# Mutating a nanobody against an SprT-like protein

The target is an SprT-like family protein from the DPANN group.

Target sequence: MKSKEILIKKELFQLSNELGLKYNPNWFNFIWIKKEQETLTEYLSDCKNPIYERYGKTLQERIKNLNKFYNSLDYQSCIKRYGGQVFNKKSISLLKKSMKKITNKEILKILDDLLIRIKKHNPRFNKIALLTETKREDELKILYYRVLRHEWIHILLDENKIRFKNWRYNEGLVIYFEAYLDNILSRLEKPLKREECSFNIECFKKAVYFKRFLGDKPEISRIRGLMRKVN

Starting nanobody, numbered sequentially: DVQLVESGGGLVQAGGSLGLSCAASGTDIRGDLMGWYRQAPGKQREMVATSLNSGFISYADSAKGRFTISRDNAKNTVYLQMNSLKPEDTAVYYCNYYELYGPRIAGEYWGQGTQVTVSS

Computed backbone of the complex, before any changes:
Amino acid sequence: MKSKEILIKKELFQLSNELGLKYNPNWFNFIWIKKEQETLTEYLSDCKNPIYERYGKTLQERIKNLNKFYNSLDYQSCIKRYGGQVFNKKSISLLKKSMKKITNKEILKILDDLLIRIKKHNPRFNKIALLTETKREDELKILYYRVLRHEWIHILLDENKIRFKNWRYNEGLVIYFEAYLDNILSRLEKPLKREECSFNIECFKKAVYFKRFLGDKPEISRIRGLMRKVN
Amino acid sequence: DVQLVESGGGLVQAGGSLGLSCAASGTDIRGDLMGWYRQAPGKQREMVATSLNSGFISYADSAKGRFTISRDNAKNTVYLQMNSLKPEDTAVYYCNYYELYGPRIAGEYWGQGTQVTVSS
């Protein structure tokens, strides 16, 4: 387990040297969270995420319907992959603000337990990767290293002030760097097949854009120039 | 279309060795998750070895120290070298390929399998 984390950190160190980025291995930490914790934080931290609009237009409606959905078989059967997200001071602040409007004691306990664990592993509430367990079989758990790398690339870029206001650009850029590290940038030249989840389609469209924009050799100066144009 | 063709199965004496190969077509396997699985009669399919590019290799406990997964990128082929074979290794061995975009699985493909029989 620790040896694979070291390999990811080495990979990101090499990427950082190639791109002229600041690198600190102490930036890279994570905790495991439950799927219900991920779902709650997504509703509460990103009101613009269209995946969850079907649970209501207001925070109160979403929380009520999420409590019902949390116990349904549909919720558990739709998620088969490891997921992740990065929490920072803004994410924590938005979550705490949203919790003040919640009256359901069970939901508040779930969120309080999450915040306690985050504070224990990240006492200054710096950036931390939250990795979500899935129902994937044990033979596919090797893929959690790809989830971890994905989230740690987000942290690396954000620590270097490479952050777009439009979250789709941030996801697309990370996917571009993953393809660069895996030597599969050529896959970003072709149209992606349709996906059932529009979230993935939009992220991959931005990754294709970054492949077209940067080619096979990423240059940070060009990325920063794009940030000034589109932010 | 992605196709996986296993070869190298057969009958071997206990303590012997056997090399399996899996030729992939319709894709470049370099950046994806490749694996060998096996299924003995009356048992569930089980993982034997998986490779997620260089440096990320996993083996089942029963395979550690005896089996080696490897790749030949020029031939777009993955191998399983099996040494010190035991009768318990008798099974149909399947090549498996997961197409990845980062942590996401975009496709799942299986070969038809190759029989390995280890006699005592």

All structures and binding changes here are computed predictions, not measurements.

## CDR2 and the other binding loops

The first design carries Gly55Leu in CDR2, where the glycine backbone hydrogen-bonds to target Lys4. With this mutation, the binder's predicted hold on the target loosens sharply. The complex is too uncertain to read contacts from. Glycine allows backbone shapes that other residues resist, so the loop may need that freedom here. Gly55 stays.

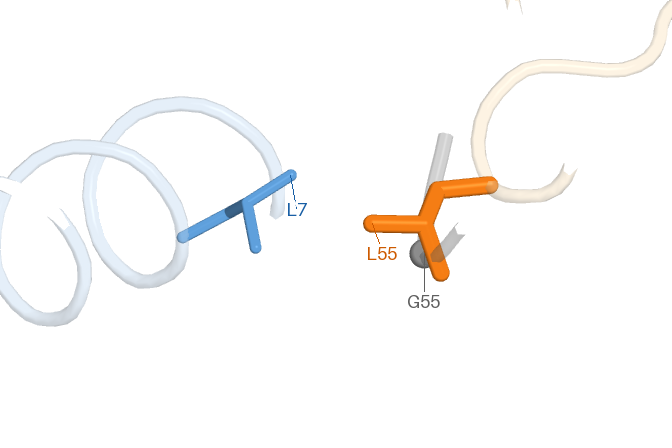
Gly55Leu beside target Leu7, with the old side chain in gray, the new one in orange and the target in blue. Here and below, any dashes link polar atoms that lie close in one sampled model; a bond that most other predictions lack is treated as absent in the text.

Next come Gly31Asp, Phe56Tyr and Ala106Ile together. Gly31 grazes target Arg146, Asp182 and Ile184, Phe56 rests against target Lys4, Leu7, Ile8 and Tyr145, and Ala106 has no consistent partner. The predicted outcome, compared with the starting design, is a large loss. No reliable binding geometry emerges, and the blame cannot be assigned to any one mutation. All three are dropped.

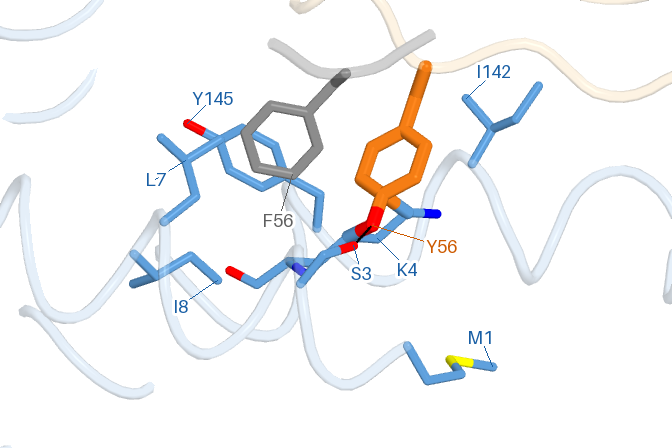
Phe56Tyr among target residues including Lys4, Leu7, Ile8, Ile142 and Tyr145.

Leu33Ala shortens a CDR1 side chain that lies against target Ile142 and Leu143. Set against the starting design, it is predicted to bind far worse. The nanobody can no longer be placed with confidence. Alanine probably cannot reach the two hydrophobic residues that leucine covers, and Leu33 is kept.

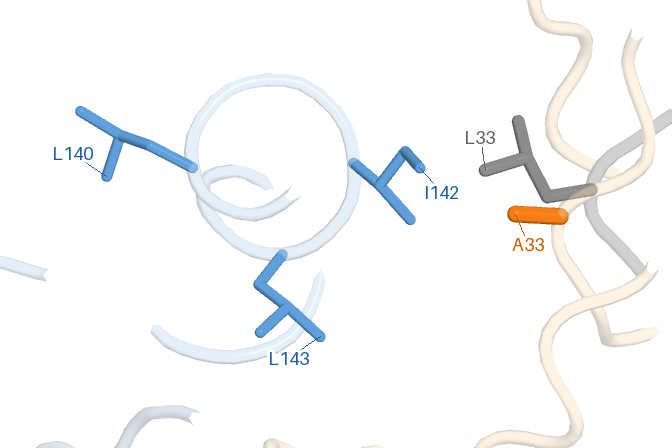
Leu33Ala with target Leu140, Ile142 and Leu143.

Another design combines Thr50Val and Leu52Glu in CDR2 with Pro103Glu in CDR3. Thr50 just brushes target Ile142, Leu52 sits on target Ile142 and Arg146, and Pro103 meets target Arg146 and Val147. The modelled hold becomes much looser, with no dependable pose. Glutamates near an arginine look attractive, but they also put charge beside Ile142 and Val147, where shedding water could be costly. None of the three mutations is isolated, and none is retained.

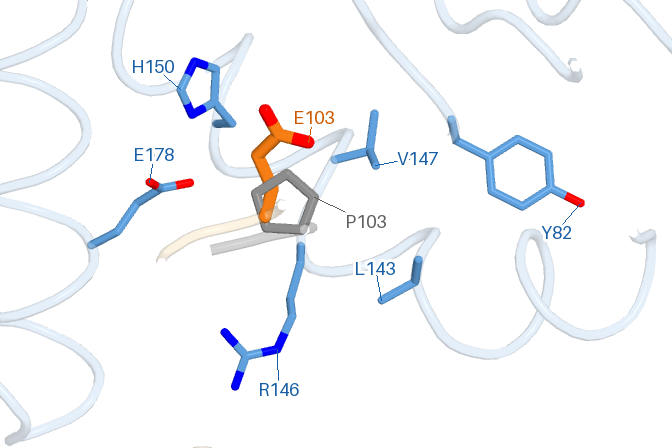
Pro103Glu with target Tyr82, Leu143, Arg146, Val147, His150 and Glu178.

## The middle of CDR3

Arg104Tyr replaces an arginine that leans on target Asn200 and hydrogen-bonds to it. The predicted result, relative to the starting design, is a gain. The tyrosine finds different partners, lying against target His150 and Ile175 and hydrogen-bonding to target Glu171. Binder Tyr101 also picks up target Leu188. An aromatic ring with a polar tip probably suits this partly hydrophobic site better than a flexible, charged chain. This becomes the best design so far.

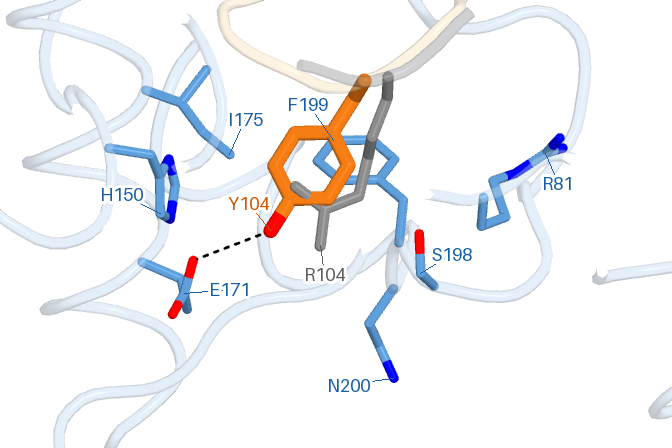
Arg104Tyr among target residues including His150, Glu171, Ile175 and Asn200.

On that background, Gly102Asp adds a side chain where the binder skims target Arg146 and Glu178. Against the best design so far, computed binding is far worse. There is no trustworthy pose to inspect. Lack of room or a need for glycine's backbone flexibility could explain it, perhaps compounded by repulsion from Glu178. Gly102 remains.

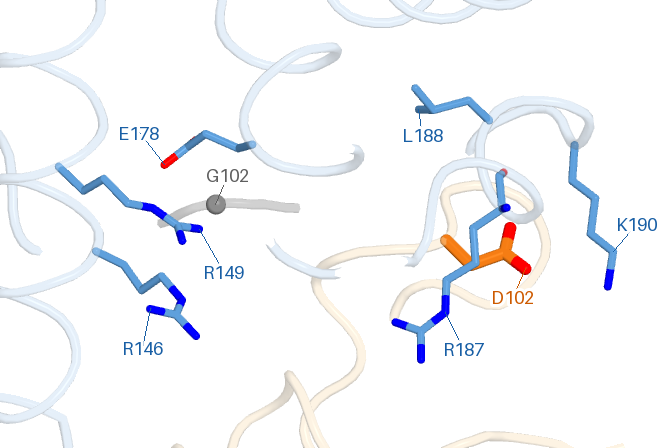
Gly102Asp overlaid on the earlier design's pose, with target residues including Arg146, Glu178 and Arg187.

## The CDR2 turn and CDR1

Ser54Gly removes a CDR2 side chain that has no lasting contact with the target. The predicted hold tightens. The glycine only grazes target Leu7, while over in CDR1, Arg30 gains a backbone hydrogen bond to target Arg187. The local contacts explain little, though glycine may let the turn settle more comfortably. Ser54Gly is carried forward with Arg104Tyr.

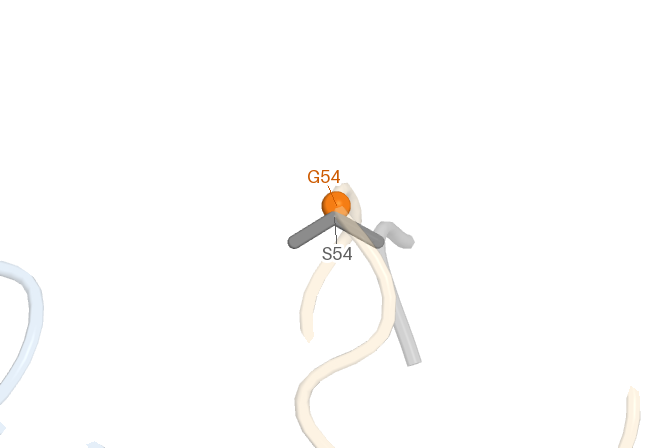
Ser54Gly, with no target residue near enough to be drawn.

Next door, Gly55Arg replaces the glycine whose backbone bonds to target Lys4. Compared with the best design so far, the predicted outcome is a loss. Yet the arginine forms salt bridges with target Glu11 and Asp182. Binder Gly31 and Leu100 also gain contacts with target Arg146, and binder Asn53 bonds to Asp182.

On the other side of the ledger, the new charge sits near target Arg149, binder Arg30 loses its bond to target Arg187, and binder Tyr104 leaves target His150. Since leucine also fares badly here, the loop probably prefers glycine, with the salt bridges repaying only part of the cost. The mutation is dropped.

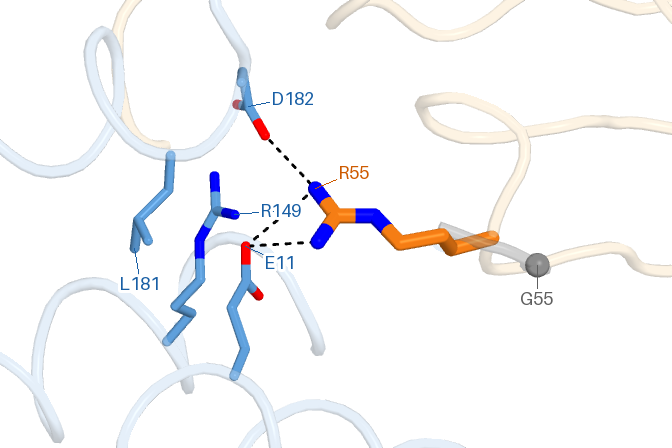
Gly55Arg with target Glu11, Arg149, Leu181 and Asp182.

Leu33Arg changes the CDR1 leucine that covers target Ile142 and Leu143. It is predicted to bind far worse than the best design so far, and its placement is uncertain. Taken with the alanine result, this suggests that the position needs both bulk and hydrophobicity: arginine has the reach but brings a charge to a nonpolar patch. Leucine stays.

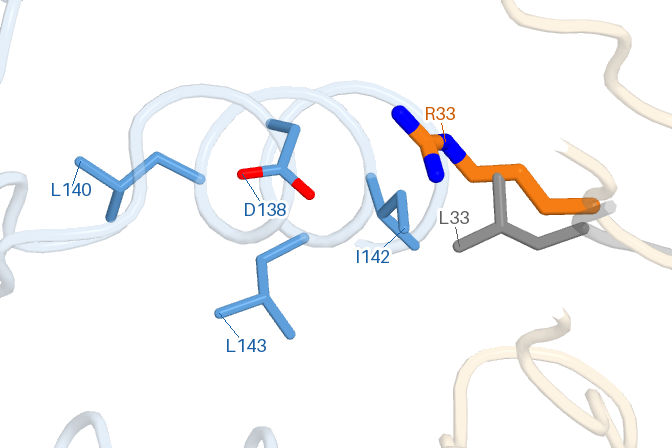
Leu33Arg with target Asp138, Leu140, Ile142 and Leu143.

Asp32Asn, Phe56Tyr and Ile57Leu arrive together. Asp32 forms a salt bridge with target Arg187, Phe56 at this stage contacts target Lys4, Ile142 and Tyr145, and Ile57 lightly touches Ile142. With these mutations, the modelled hold on the target tightens.

Asn32 keeps Arg187 engaged through a hydrogen bond, and Leu57 makes only glancing contact with Lys4 and Ile142. Tyr56 retains the ring's partners, adds target Leu7 and Ile8, and hydrogen-bonds to the Ile8 backbone. Its hydroxyl is a plausible contributor, but the three effects cannot be separated. Phe56Tyr also appears in an earlier rejected combination, which shows how little a group's result says about one member. All three mutations are kept.

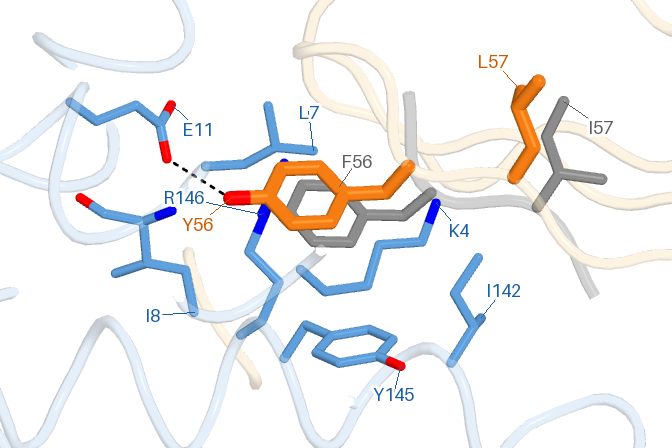
Phe56Tyr and Ile57Leu among target residues including Lys4, Leu7, Ile8, Ile142 and Tyr145.

## CDR3 and CDR2 along the target helix

Gly102Ser puts a small, neutral side chain on the CDR3 glycine that skims target Arg146 and Glu178. The computed outcome against the best design so far is a large loss, with no convincing pose. Because serine and aspartate both fail, charge alone is an unlikely explanation. Tight space or backbone geometry fits both results, and glycine is retained.

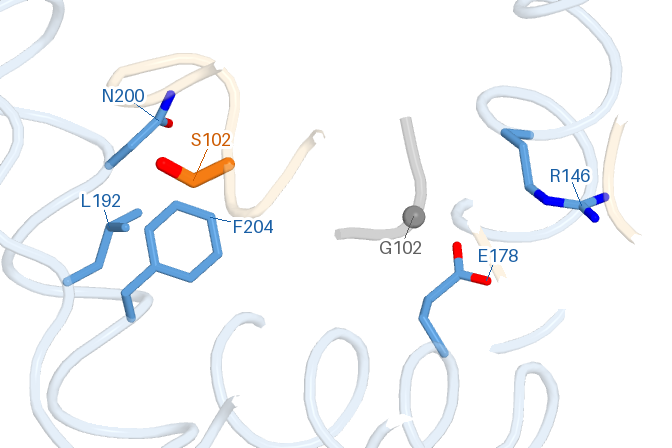
Gly102Ser overlaid on the earlier design's pose, with target Arg146, Glu178, Leu192, Asn200 and Phe204.

Asn53His alters a CDR2 residue that makes a backbone hydrogen bond to target Arg146. Next to the best design so far, predicted binding is far worse. The histidine keeps that bond and adds contact with target Asp182, so the contacts do not explain the result. Asn53 stays.

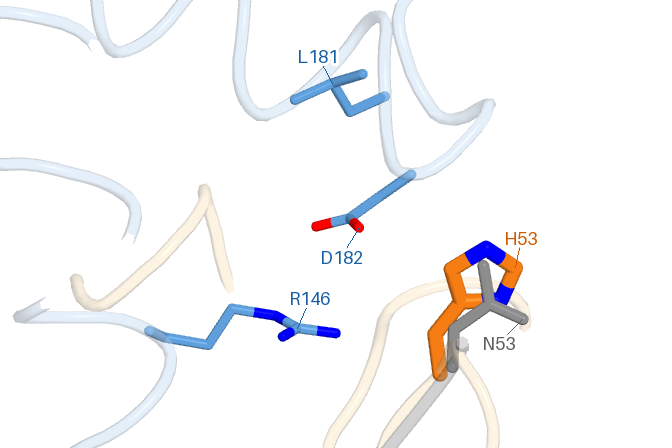
Asn53His with target Arg146, Leu181 and Asp182.

The next design combines Arg30Ser, Tyr56Phe and Pro103His. Arg30 now only brushes target Asp182 and Asn183, Tyr56 has its ring contacts and its bond to target Ile8, and Pro103 nestles against target Tyr82, Arg146, Val147 and His150. The predicted hold loosens greatly.

Ser30 remains peripheral, Phe56 keeps the ring contacts without the hydrogen bond, and His103 does not touch Tyr82. Elsewhere in CDR3, Tyr101 loses target Leu188 and Ile105 loses target Lys80. The missing hydroxyl and a shifted CDR3 may both contribute, though neither is tested alone. The set is discarded.

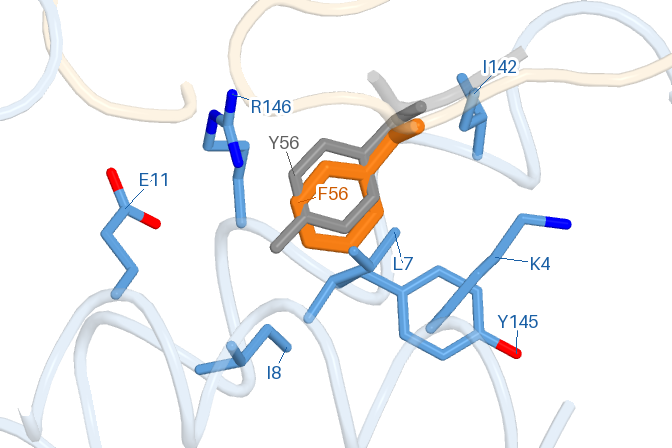
Tyr56Phe among target residues including Lys4, Leu7, Ile8, Ile142 and Tyr145.

Ile105Asp replaces a CDR3 isoleucine lying against target Lys80 and Leu143. With the best design so far as the reference, the prediction is a large loss, and the binding geometry is unresolved. Any attraction to the lysine probably fails to make up for putting a charge beside the leucine. Ile105 is kept.

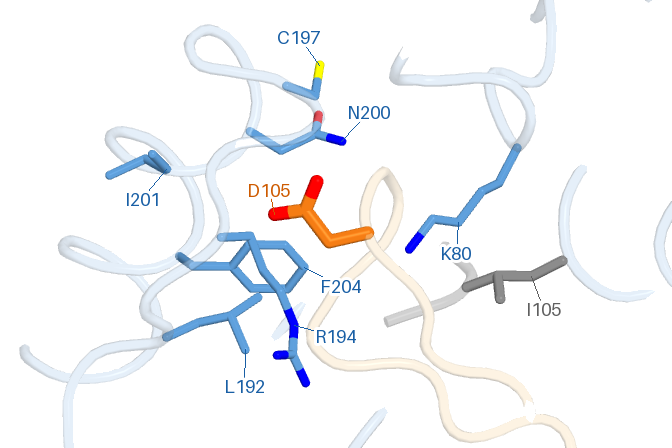
Ile105Asp overlaid on the earlier design's pose, with target residues including Lys80, Leu192, Asn200 and Phe204.

Ser58Glu changes a small CDR2 residue that rests on target Ile142. Modelled binding comes out far worse than for the best design so far. No reliable contacts can be read, but a longer, charged side chain may fit poorly against that hydrophobic surface. Ser58 remains.

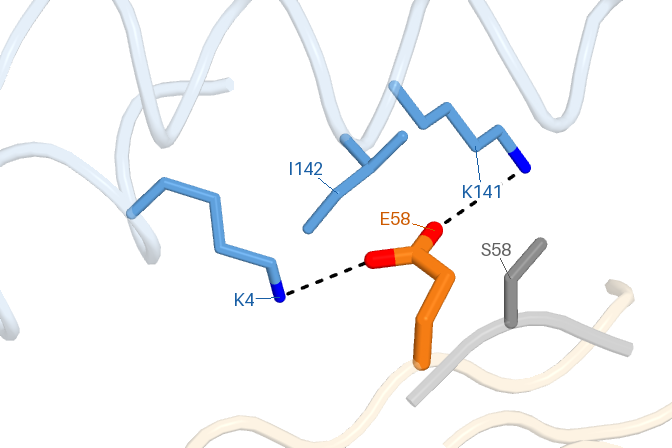
Ser58Glu with target Lys4, Lys141 and Ile142.

## The whole interface

The best design overall carries Asp32Asn, Ser54Gly, Phe56Tyr, Ile57Leu and Arg104Tyr. It is predicted to bind far better than the starting nanobody, with moderate confidence in the modelled interface.

Final sequence: DVQLVESGGGLVQAGGSLGLSCAASGTDIRGNLMGWYRQAPGKQREMVATSLNGGYLSYADSAKGRFTISRDNAKNTVYLQMNSLKPEDTAVYYCNYYELYGPYIAGEYWGQGTQVTVSS

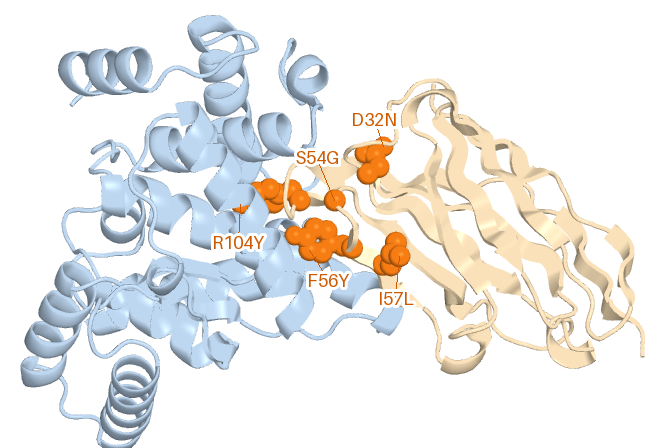
The final complex, with the target in pale blue, the binder in pale orange and the side chains that differ from the start as orange spheres.

The predictions favor hydrophobic cover for target Ile142 and Leu143, supplied by binder Leu33, Leu52, Leu100 and Ile105, with a small Ser58 alongside. They favor tyrosine at binder position 104, against target His150 and Ile175. Binder Tyr56, which bonds to the target Ile8 backbone, and binder Pro103 also carry much of the interface, although both positions are varied only in combinations. Target Arg187 is held by backbone hydrogen bonds from binder Asp28 and Leu100, along with Tyr101 and a polar residue at position 32 that need not be charged.

In the binder's loops, the predictions favor glycine at 54, 55 and 102 and asparagine at 53. They argue against shrinking Leu33 to alanine, placing charge at 33, 58 or 105, and giving up Gly55 even in exchange for new salt bridges.